The target is an ATP-binding protein from Streptomyces yangpuensis.

Target sequence: MPVSRQQRFPQARASVRAARQFAGDALAEWGVSERRDDIRLCVSELAANAVLHGVPEGREFCVRLSLDEGVLWIEVRDSGPGRPVAERVGPEAQRGRGLWLVTTLADEFHIRGEGVGKSARAGFKTLSG

Starting minibinder sequence: PKSIYVDPSDEDIQEIIEAFMDAGLDVVIKKRDNLWEFTPEDDSDEELQKVIDIIQEVMEENQ

The predicted pose of the binder on its target:
């Protein structure tokens, strides 16, 4: 049976650290030690992207981790019809390449347009698979 | 499954991903050795052409 955990976070900077901690706790619970630092980094980058580019302040984003047939999945979903920020110019000191980094570290990266929101998923093959 | 293989710059890959999100496209992205593989999840030729057009526009418009 696949396992999963999910948690909602407010659109706030503190949520990035909280999301990373949530991921670490889930990985520890499932005994996933391989690629743990890369997985946690990708959670941080996707959460940061959701905080900066997601729905208006006061809404939430959702982080879901799942382990299915040896693949660890991260999914970050915004919770509504928010506008992705048109700010794609990379001179922003900390964010110009967060999605590039995730695509580099993960084995695969999925972009999905869903009803009222968008989601990104990153997959990591593990030894348990 | 039809896939597009290209080697965009770091800045172009970021812009391509953002453009896919803006267009509401469902795309699987994988790093292969020295190339990036982009695979639309919709099998239609229409969706594949949209993916190709975005990649081409981002990479060619920056020259």
């Amino acid at each position: 049976m696949p396992v999963s955990r999910q948690q909602r976070f407010p659109q706030a900077r503190a949520s990035v650290r909280a999301a990373r901690q949530f991921a670490g706790d889930a990985l520890a619970e499932w005994g996933v030690s391989e690629r743990r630092d890369d997985i946690r980094l990708c959670v941080s980058e996707l959460a940061a992207n959701a905080v900066l580019h997601g729905v208006p302040e006061g809404r939430e984003f959702c982080v879901r981790l799942s382990l299915d047939e040896g693949v660890l999945w991260i999914e970050v979903r915004d919770s509504g019809p928010g506008r992705p920020v048109a700010e794609r110019v990379g001179p922003e000191a900390q964010r110009g390449r967060g999605l590039w980094l995730v695509t580099t570290l993960a084995d695969e990266f999925h972009i999905r347009g869903e009803g009222v929101g968008k989601s990104a998923r990153a997959g990591f093959k593990t030894l348990s698979g | 499954p039809k896939s597009i293989y290209v080697d965009p710059s770091d800045e172009d890959i970021q812009e391509i991903i953002e453009a896919f999100m803006d267009a509401g496209l469902d795309v699987v992205i994988k790093k292969r050795d020295n190339l990036w593989e982009f695979t639309p999840e919709d099998d239609s030729d229409e969706e594949l052409q949209k993916v190709i057009d975005i990649i081409q526009e981002v990479m060619e418009e920056n020259q």

Every structure and effect described here is a prediction, and none rests on a binding measurement.

## Step 1: F20->L

Binder F20, in the first helix, rests against target I111. With F20->L the modelled interaction gets stronger, and the variant becomes the running best. Leucine still meets I111, while binder I17 loses its contact with that residue and binder M21 leaves target L99. The smaller side chain may fit more easily, though the contacts alone do not explain the gain.

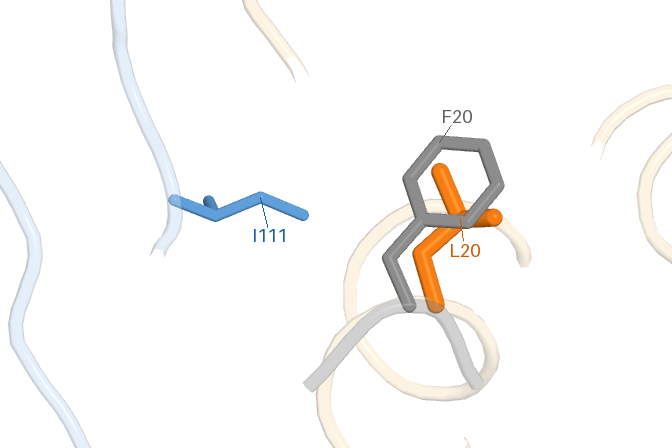
F20->L beside target I111, with the old side chain in gray, the new one in orange and the target in blue. Throughout, dashed lines are the polar contacts of just the one model drawn; the text follows the consensus of the predictions, so the two can differ.

## Step 2: Q14->K/V27->A

Binder Q14, in the first helix, hydrogen-bonds to the backbone of target G96, L99 and W100 and lies against G96, R97 and L99. Binder V27, in the second strand, meets target I111 through packing and a backbone hydrogen bond. Predicted affinity is far lower with Q14->K/V27->A, and both mutations are dropped. The binder can no longer be placed reliably. A charge pressed against the target backbone or reduced strand packing could each be responsible.

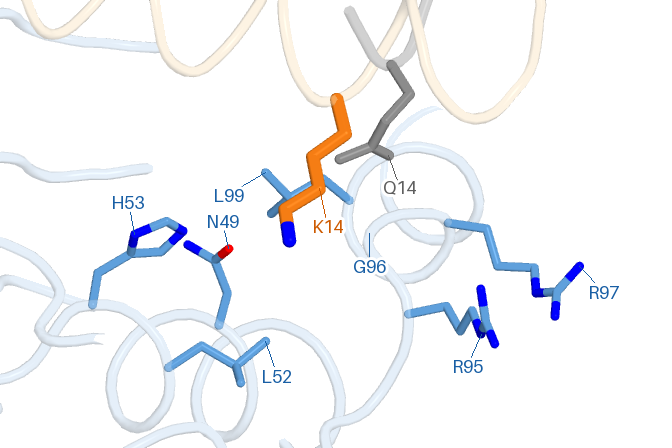
Q14->K among target H53, G96, R97 and L99.

## Step 3: Q14->L

Q14->L replaces the binder amide that bonds to the backbone of target G96, L99 and W100. The predicted effect is negative, so glutamine stays. Leucine touches target G96 and L99, but its side chain cannot form hydrogen bonds, and binder I17 loses contact with target L99. Nonpolar packing seems an inadequate substitute for the polar bonds here.

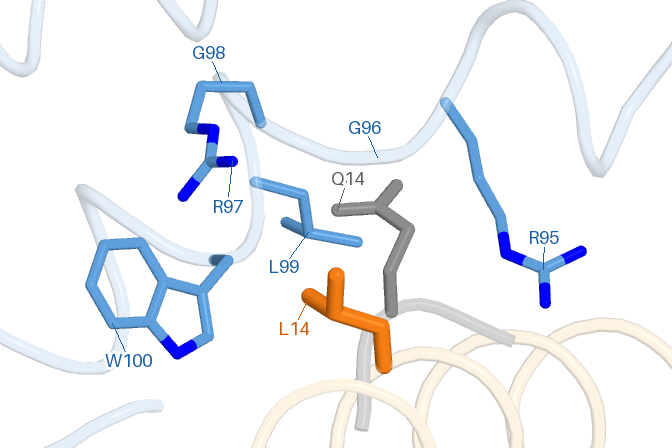
Q14->L beside the target stretch from R95 to W100.

## Step 4: M21->R

In the first helix, binder M21 lies against target I111 and K118. M21->R is computed to be strongly unfavorable and is discarded. No dependable binding arrangement emerges. Arginine would bring a positive charge next to a hydrophobic isoleucine and an already positive lysine, a setting that probably suits neutral methionine much better.

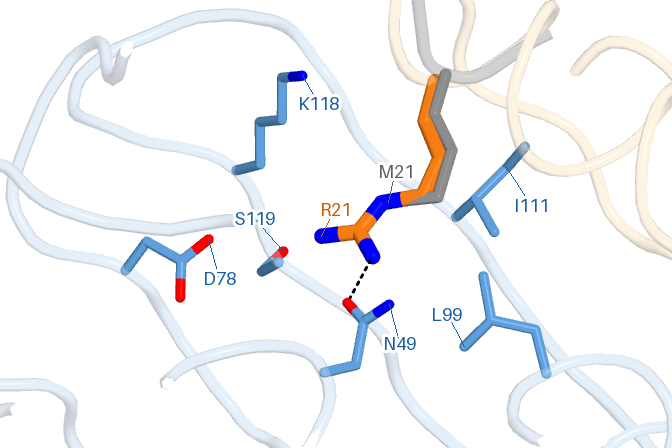
M21->R with target L99, I111, K118 and S119.

## Step 5: Q14->W

Q14->W puts an aromatic ring where the binder's glutamine bonds to the target backbone at G96, L99 and W100. The modelled interaction gets much weaker, and the running best stands. The variant's position on the target is uncertain. A rigid indole is probably too bulky for a site so close to the target's main chain.

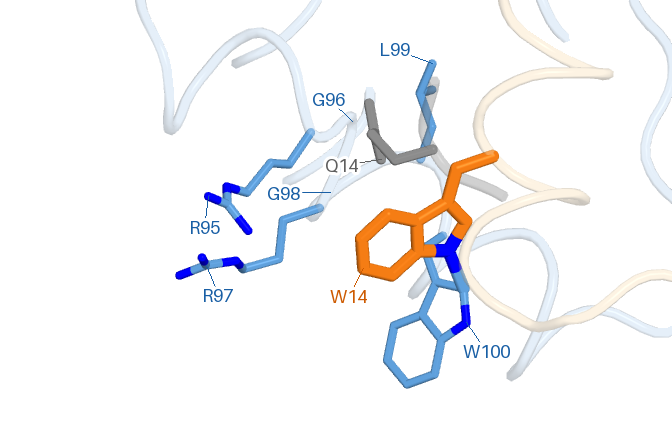
Q14->W alongside target G96, R97, L99 and W100.

## Step 6: I29->D/K31->L

In the second strand, binder I29 pairs its backbone with target F109 and packs against it, while binder K31 only grazes target T103. I29->D/K31->L has a large negative predicted effect and is not kept. The complex is too uncertain for its contacts to be read. Burying aspartate beside phenylalanine is a plausible cost, but its share cannot be separated from that of K31->L.

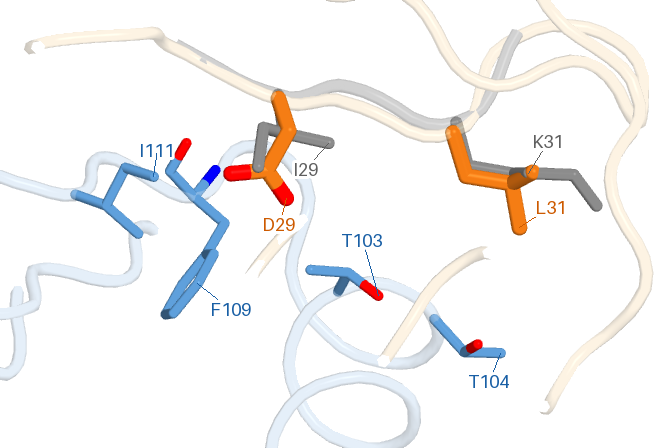
I29->D/K31->L overlaid on the earlier design's pose, near target T103, T104, F109 and I111.

## Step 7: D26->R

Binder D26, in the second strand, contacts target R112 and hydrogen-bonds to the backbone of target G113. D26->R leaves predicted affinity about the same and is not adopted. Arginine still lies against R112. Its bond to G113 is gone, but the backbone of binder L25 now makes one, and binder Q14 loses its bond to target G96. Tolerance of a charge reversal suggests that the acid is dispensable.

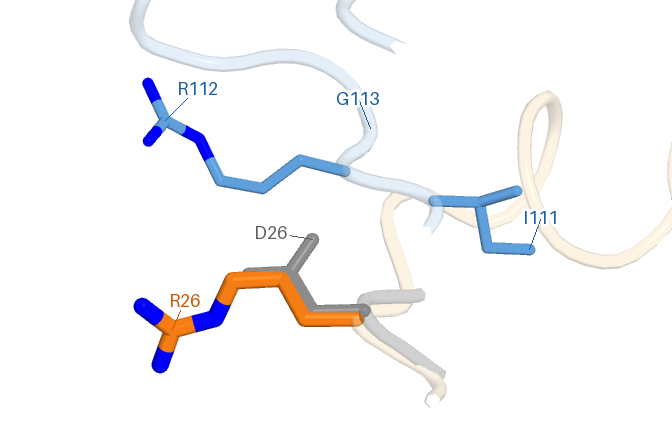
D26->R next to target I111, R112 and G113.

## Step 8: E18->K

Binder E18, in the first helix, makes only glancing contact with target G96 and L99. With E18->K, predicted affinity is much lower, and glutamate is retained. The model finds no trustworthy placement for the binder. Such light contacts do not explain so large a loss, although repulsion from nearby target R88 might contribute.

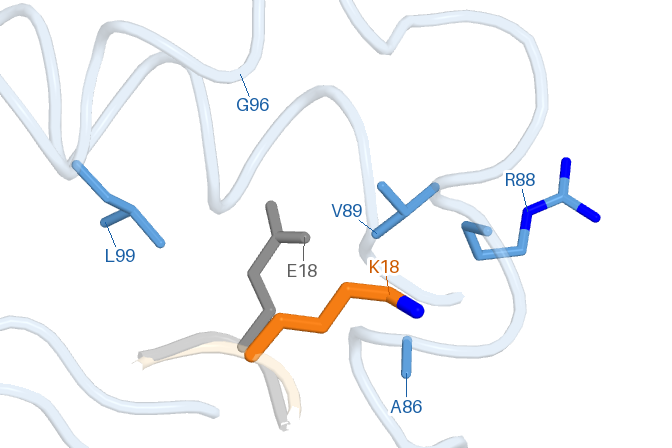
E18->K with target R88, V89, G96 and L99.

## Step 9: D10->E

D10->E lengthens an acidic side chain in the binder's first helix that leans on target W100. The mutation is computed to be favorable and joins the running best. E10 keeps the W100 contact and adds packing and a salt bridge with target R97. Binder Q14 gives up its R97 contact and its bond to the W100 backbone. The extra methylene likely lets the carboxylate reach the arginine.

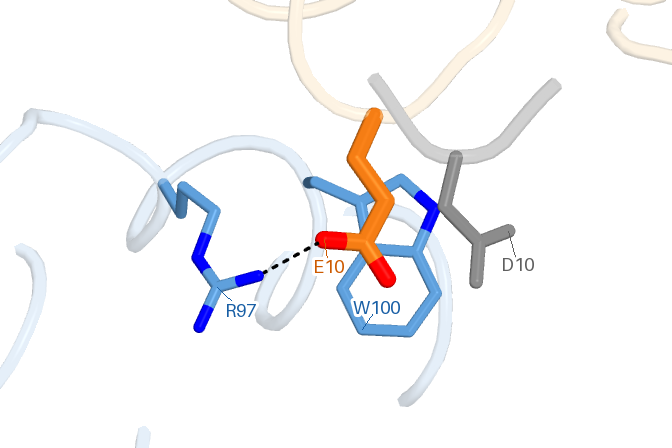
D10->E beside target R97 and W100.

## Step 10: D26->A/K30->R

Along the second strand, binder D26 touches target R112 and bonds to the G113 backbone, and binder K30 rests on target E108. Predicted affinity is higher with D26->A/K30->R, and both mutations are carried forward. A26 retains the R112 contact, while R30 adds a salt bridge to its packing against E108. Binder E10 stops packing against target R97 but keeps their salt bridge. The new charge pair is a plausible source of the gain, though neither mutation is tested alone.

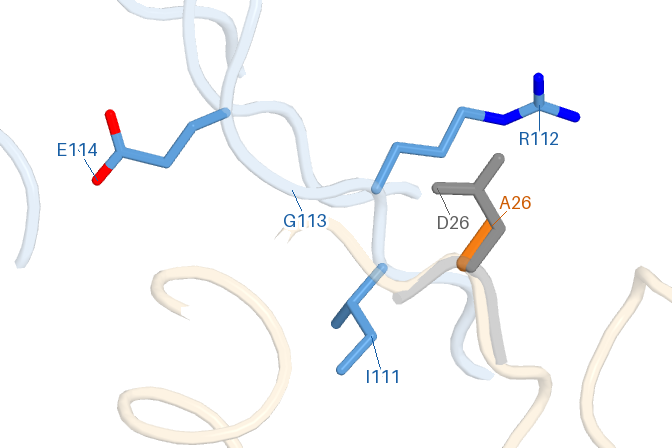
D26->A near target R112, G113 and E114.

## Step 11: E11->Y

Binder E11, in the first helix, just brushes target G96. The modelled interaction gets weaker with E11->Y, which is set aside. Tyrosine finds no lasting partner, and binder E10 loses its contact with target W100. Elsewhere, binder D12 gains a salt bridge to target R97, binder Q14 bonds to the W100 backbone, and binder I29 reaches target I111. The helix may settle less favorably despite these additions.

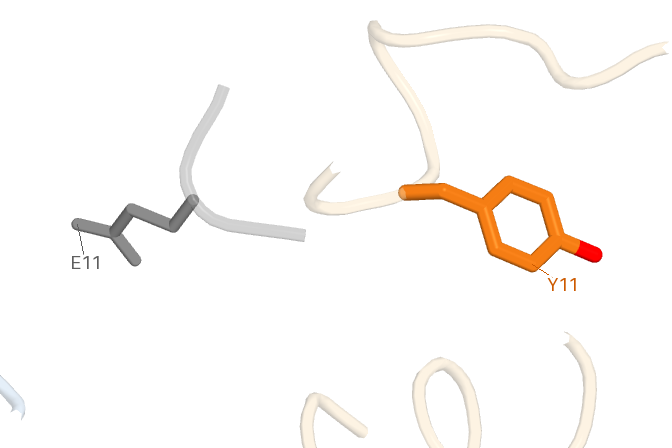
E11->Y with the old binder overlaid on the new pose and no target residue near enough to draw.

## Step 12: Q14->T

In the running best, binder Q14 contacts target G96 and L99 and bonds to the L99 backbone. The predicted effect of Q14->T is roughly neutral, and glutamine remains. Threonine touches G96 and bonds to its backbone, while binder I13 gains contact with target T103. Unlike leucine, this small polar residue preserves a hydrogen bond to the target's main chain, which may be what the position needs.

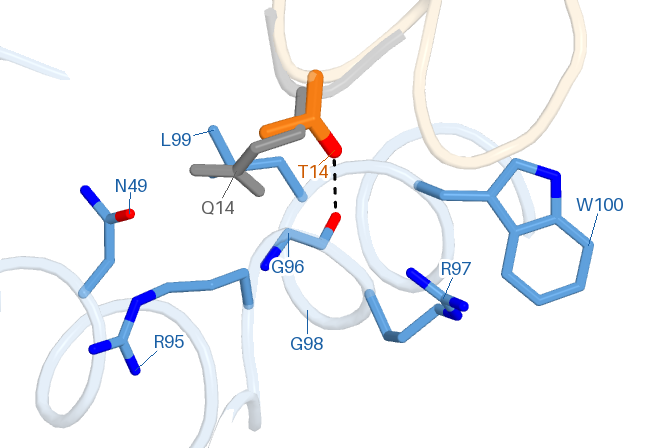
Q14->T among target G96, R97, L99 and W100.

## Step 13: R30->G

R30->G removes the binder side chain that lies along target E108 and forms a salt bridge with it. The predicted effect is strongly negative, so arginine stays. Glycine makes no persistent contact, and binder W36 loses its hydrogen bond to target T103. New contacts from binder Q14 to the target W100 backbone and from binder I29 to target I111 do not compensate. Besides losing the charge pair, glycine probably loosens the strand.

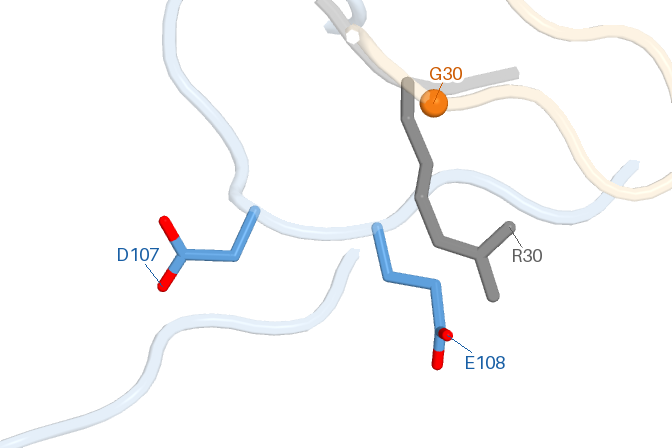
R30->G opposite target D107 and E108.

## Step 14: I13->M

Binder I13, in the first helix, sits against target W100. The modelled interaction is essentially unchanged by I13->M, and the running best keeps isoleucine. Methionine also meets W100, binder Q14 gains a bond to that residue's backbone, and binder W36 picks up target T104. Either hydrophobic side chain appears able to cover the target's tryptophan.

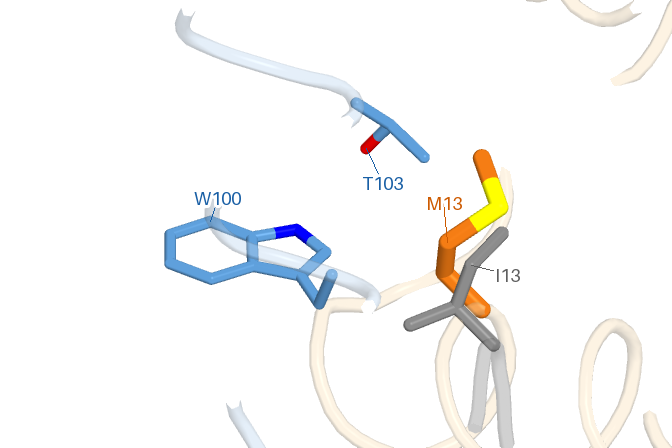
I13->M with target W100 and T103.

## Step 15: K2->L/W36->Y

Binder K2 lies in a loop without a regular target partner. Binder W36, in the third strand, presses against target W100 and hydrogen-bonds to T103. K2->L/W36->Y is computed to be unfavorable and is dropped. L2 stays out of the interface and Y36 only skims target W100, T103 and T104, although binder Q14 gains a bond to the W100 backbone. Losing tryptophan's broad ring and hydrogen bond is the likelier cause, but K2->L could contribute.

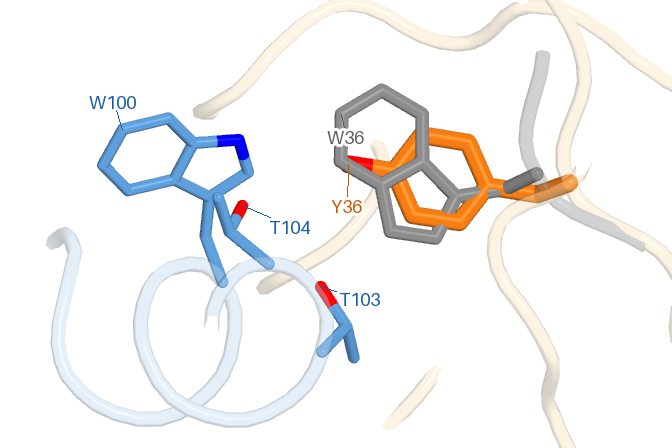
W36->Y facing target W100, T103 and T104.

## Step 16: V28->L

In the second strand, binder V28 contacts target H110. Predicted affinity holds about level with V28->L, and valine is retained. Leucine keeps H110 and also reaches target E108. The added contact may be worth little, or may be offset by leucine's weaker preference for strands.

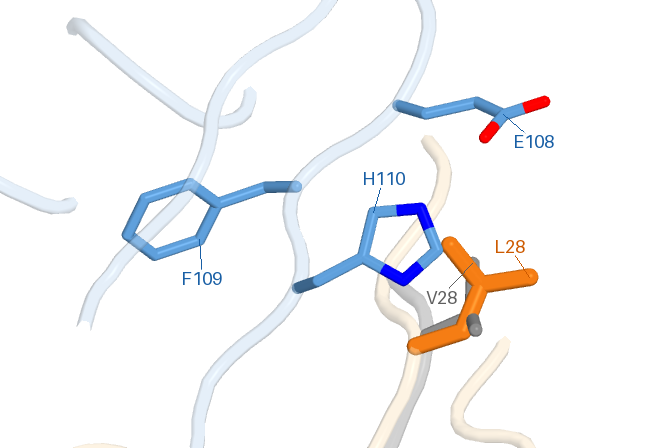
V28->L beside target E108, F109 and H110.

## Step 17: E18->D

E18->D shortens a binder side chain that now has only a faint contact with target H53. The mutation is computed to be about neutral and is not taken forward. Aspartate has no consistent partner on the target. Set beside the large loss with lysine, this suggests that charge matters more than direct contact at this position.

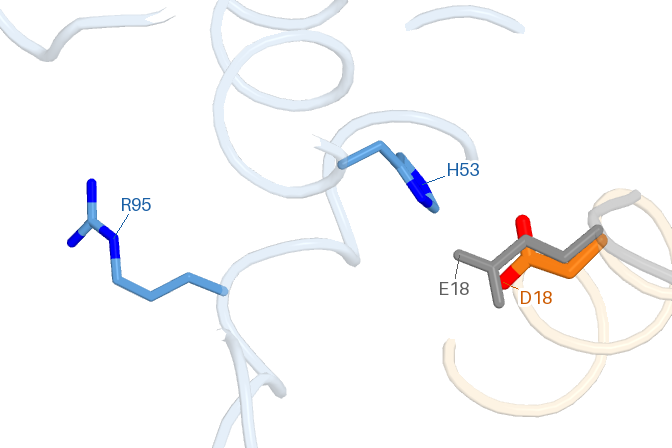
E18->D near target H53 and R95.

## Step 18: V27->F/I29->V

Binder V27 and I29 meet target I111 and F109 respectively, each through packing and backbone pairing. With V27->F/I29->V the modelled interaction gets far weaker, and neither mutation is kept. The strand contacts survive, V29 adds target T103, and binder Q14 adds bonds to the backbone of target G98 and W100. However, binder I17 and L20 both leave target I111, and binder D22 loses its salt bridge to target K118. Phenylalanine may wedge the helix away, though the smaller residue at binder position 29 could share the blame.

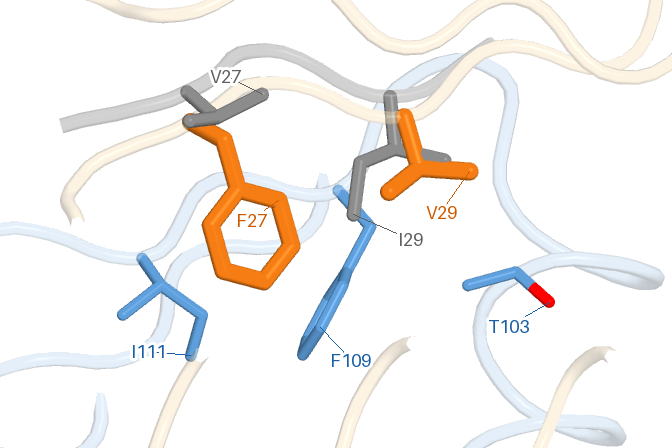
V27->F/I29->V with target T103, F109 and I111.

## Step 19: Q14->N/E41->K

Binder Q14 touches target G96 and L99 and bonds to the L99 backbone, while binder E41, in a loop, forms a salt bridge with target R112. Q14->N/E41->K makes little difference to predicted affinity, and the running best stands. N14 bonds to the backbone of target R97, L99 and W100 and rests on W100. K41 trades the salt bridge for packing and a hydrogen bond with target H110. Binder E18 and I29 gain contacts with target L99 and I111 respectively. Both mutations may be tolerated, or their effects may cancel.

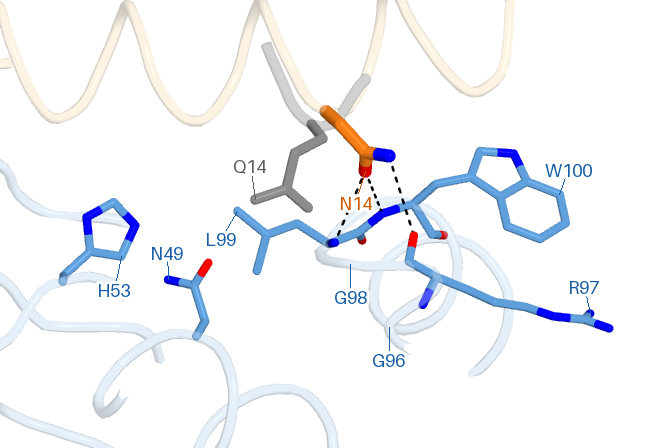
Q14->N amid target G96, R97, L99 and W100.

## The resulting design and what the target wants

The overall best design comes from step 10 and carries D10->E/F20->L/D26->A/K30->R. Its predicted affinity is far higher than that of the starting design, and its interface is modelled with confidence.

Final sequence: PKSIYVDPSEEDIQEIIEALMDAGLAVVIRKRDNLWEFTPEDDSDEELQKVIDIIQEVMEENQ

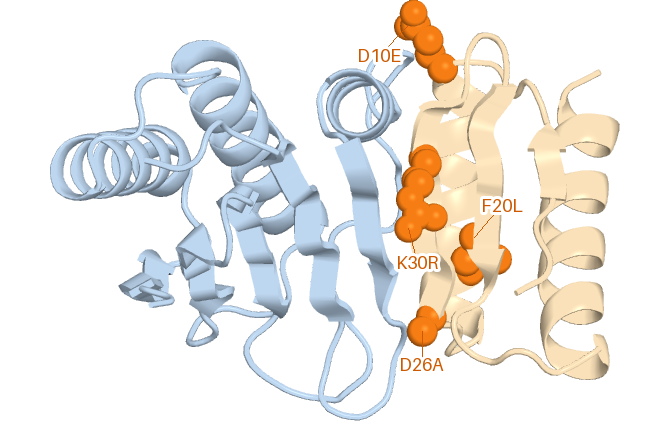
The whole final complex, with the target in pale blue, the binder in pale orange and the side chains of D10->E/F20->L/D26->A/K30->R as orange spheres.

The predictions favor a binder that pairs a strand with the target's backbone and lays a helix alongside it. Binder L25, V27 and I29 make backbone bonds to target G113, I111 and F109 respectively. Binder I17, L20, M21, V27 and I29 cover the hydrophobic patch of target L99, F109 and I111. Nonpolar side chains of moderate size appear to suit this patch, with leucine preferred to phenylalanine at binder position 20.

Around target W100, the predictions favor a hydrophobic residue at binder position 13 and probably tryptophan at 36. Binder position 14 appears to need an uncharged polar side chain that can bond to the target backbone. Glutamine and threonine both serve, as does asparagine in the pair tested.

At the edges, the favored design pairs binder E10 with target R97 and binder R30 with target E108. Binder D22 and E41 also form salt bridges, to target K118 and R112, though neither is tested in isolation. Binder positions 26 and 28 allow some variation, and position 18 accepts either acid.

The predictions argue against a positive charge at binder position 18 or 21, leucine or tryptophan at 14, tyrosine at 11 and glycine at 30. Q14->K/V27->A, I29->D/K31->L, V27->F/I29->V and K2->L/W36->Y are also disfavored as pairs, with the individual contributions unresolved.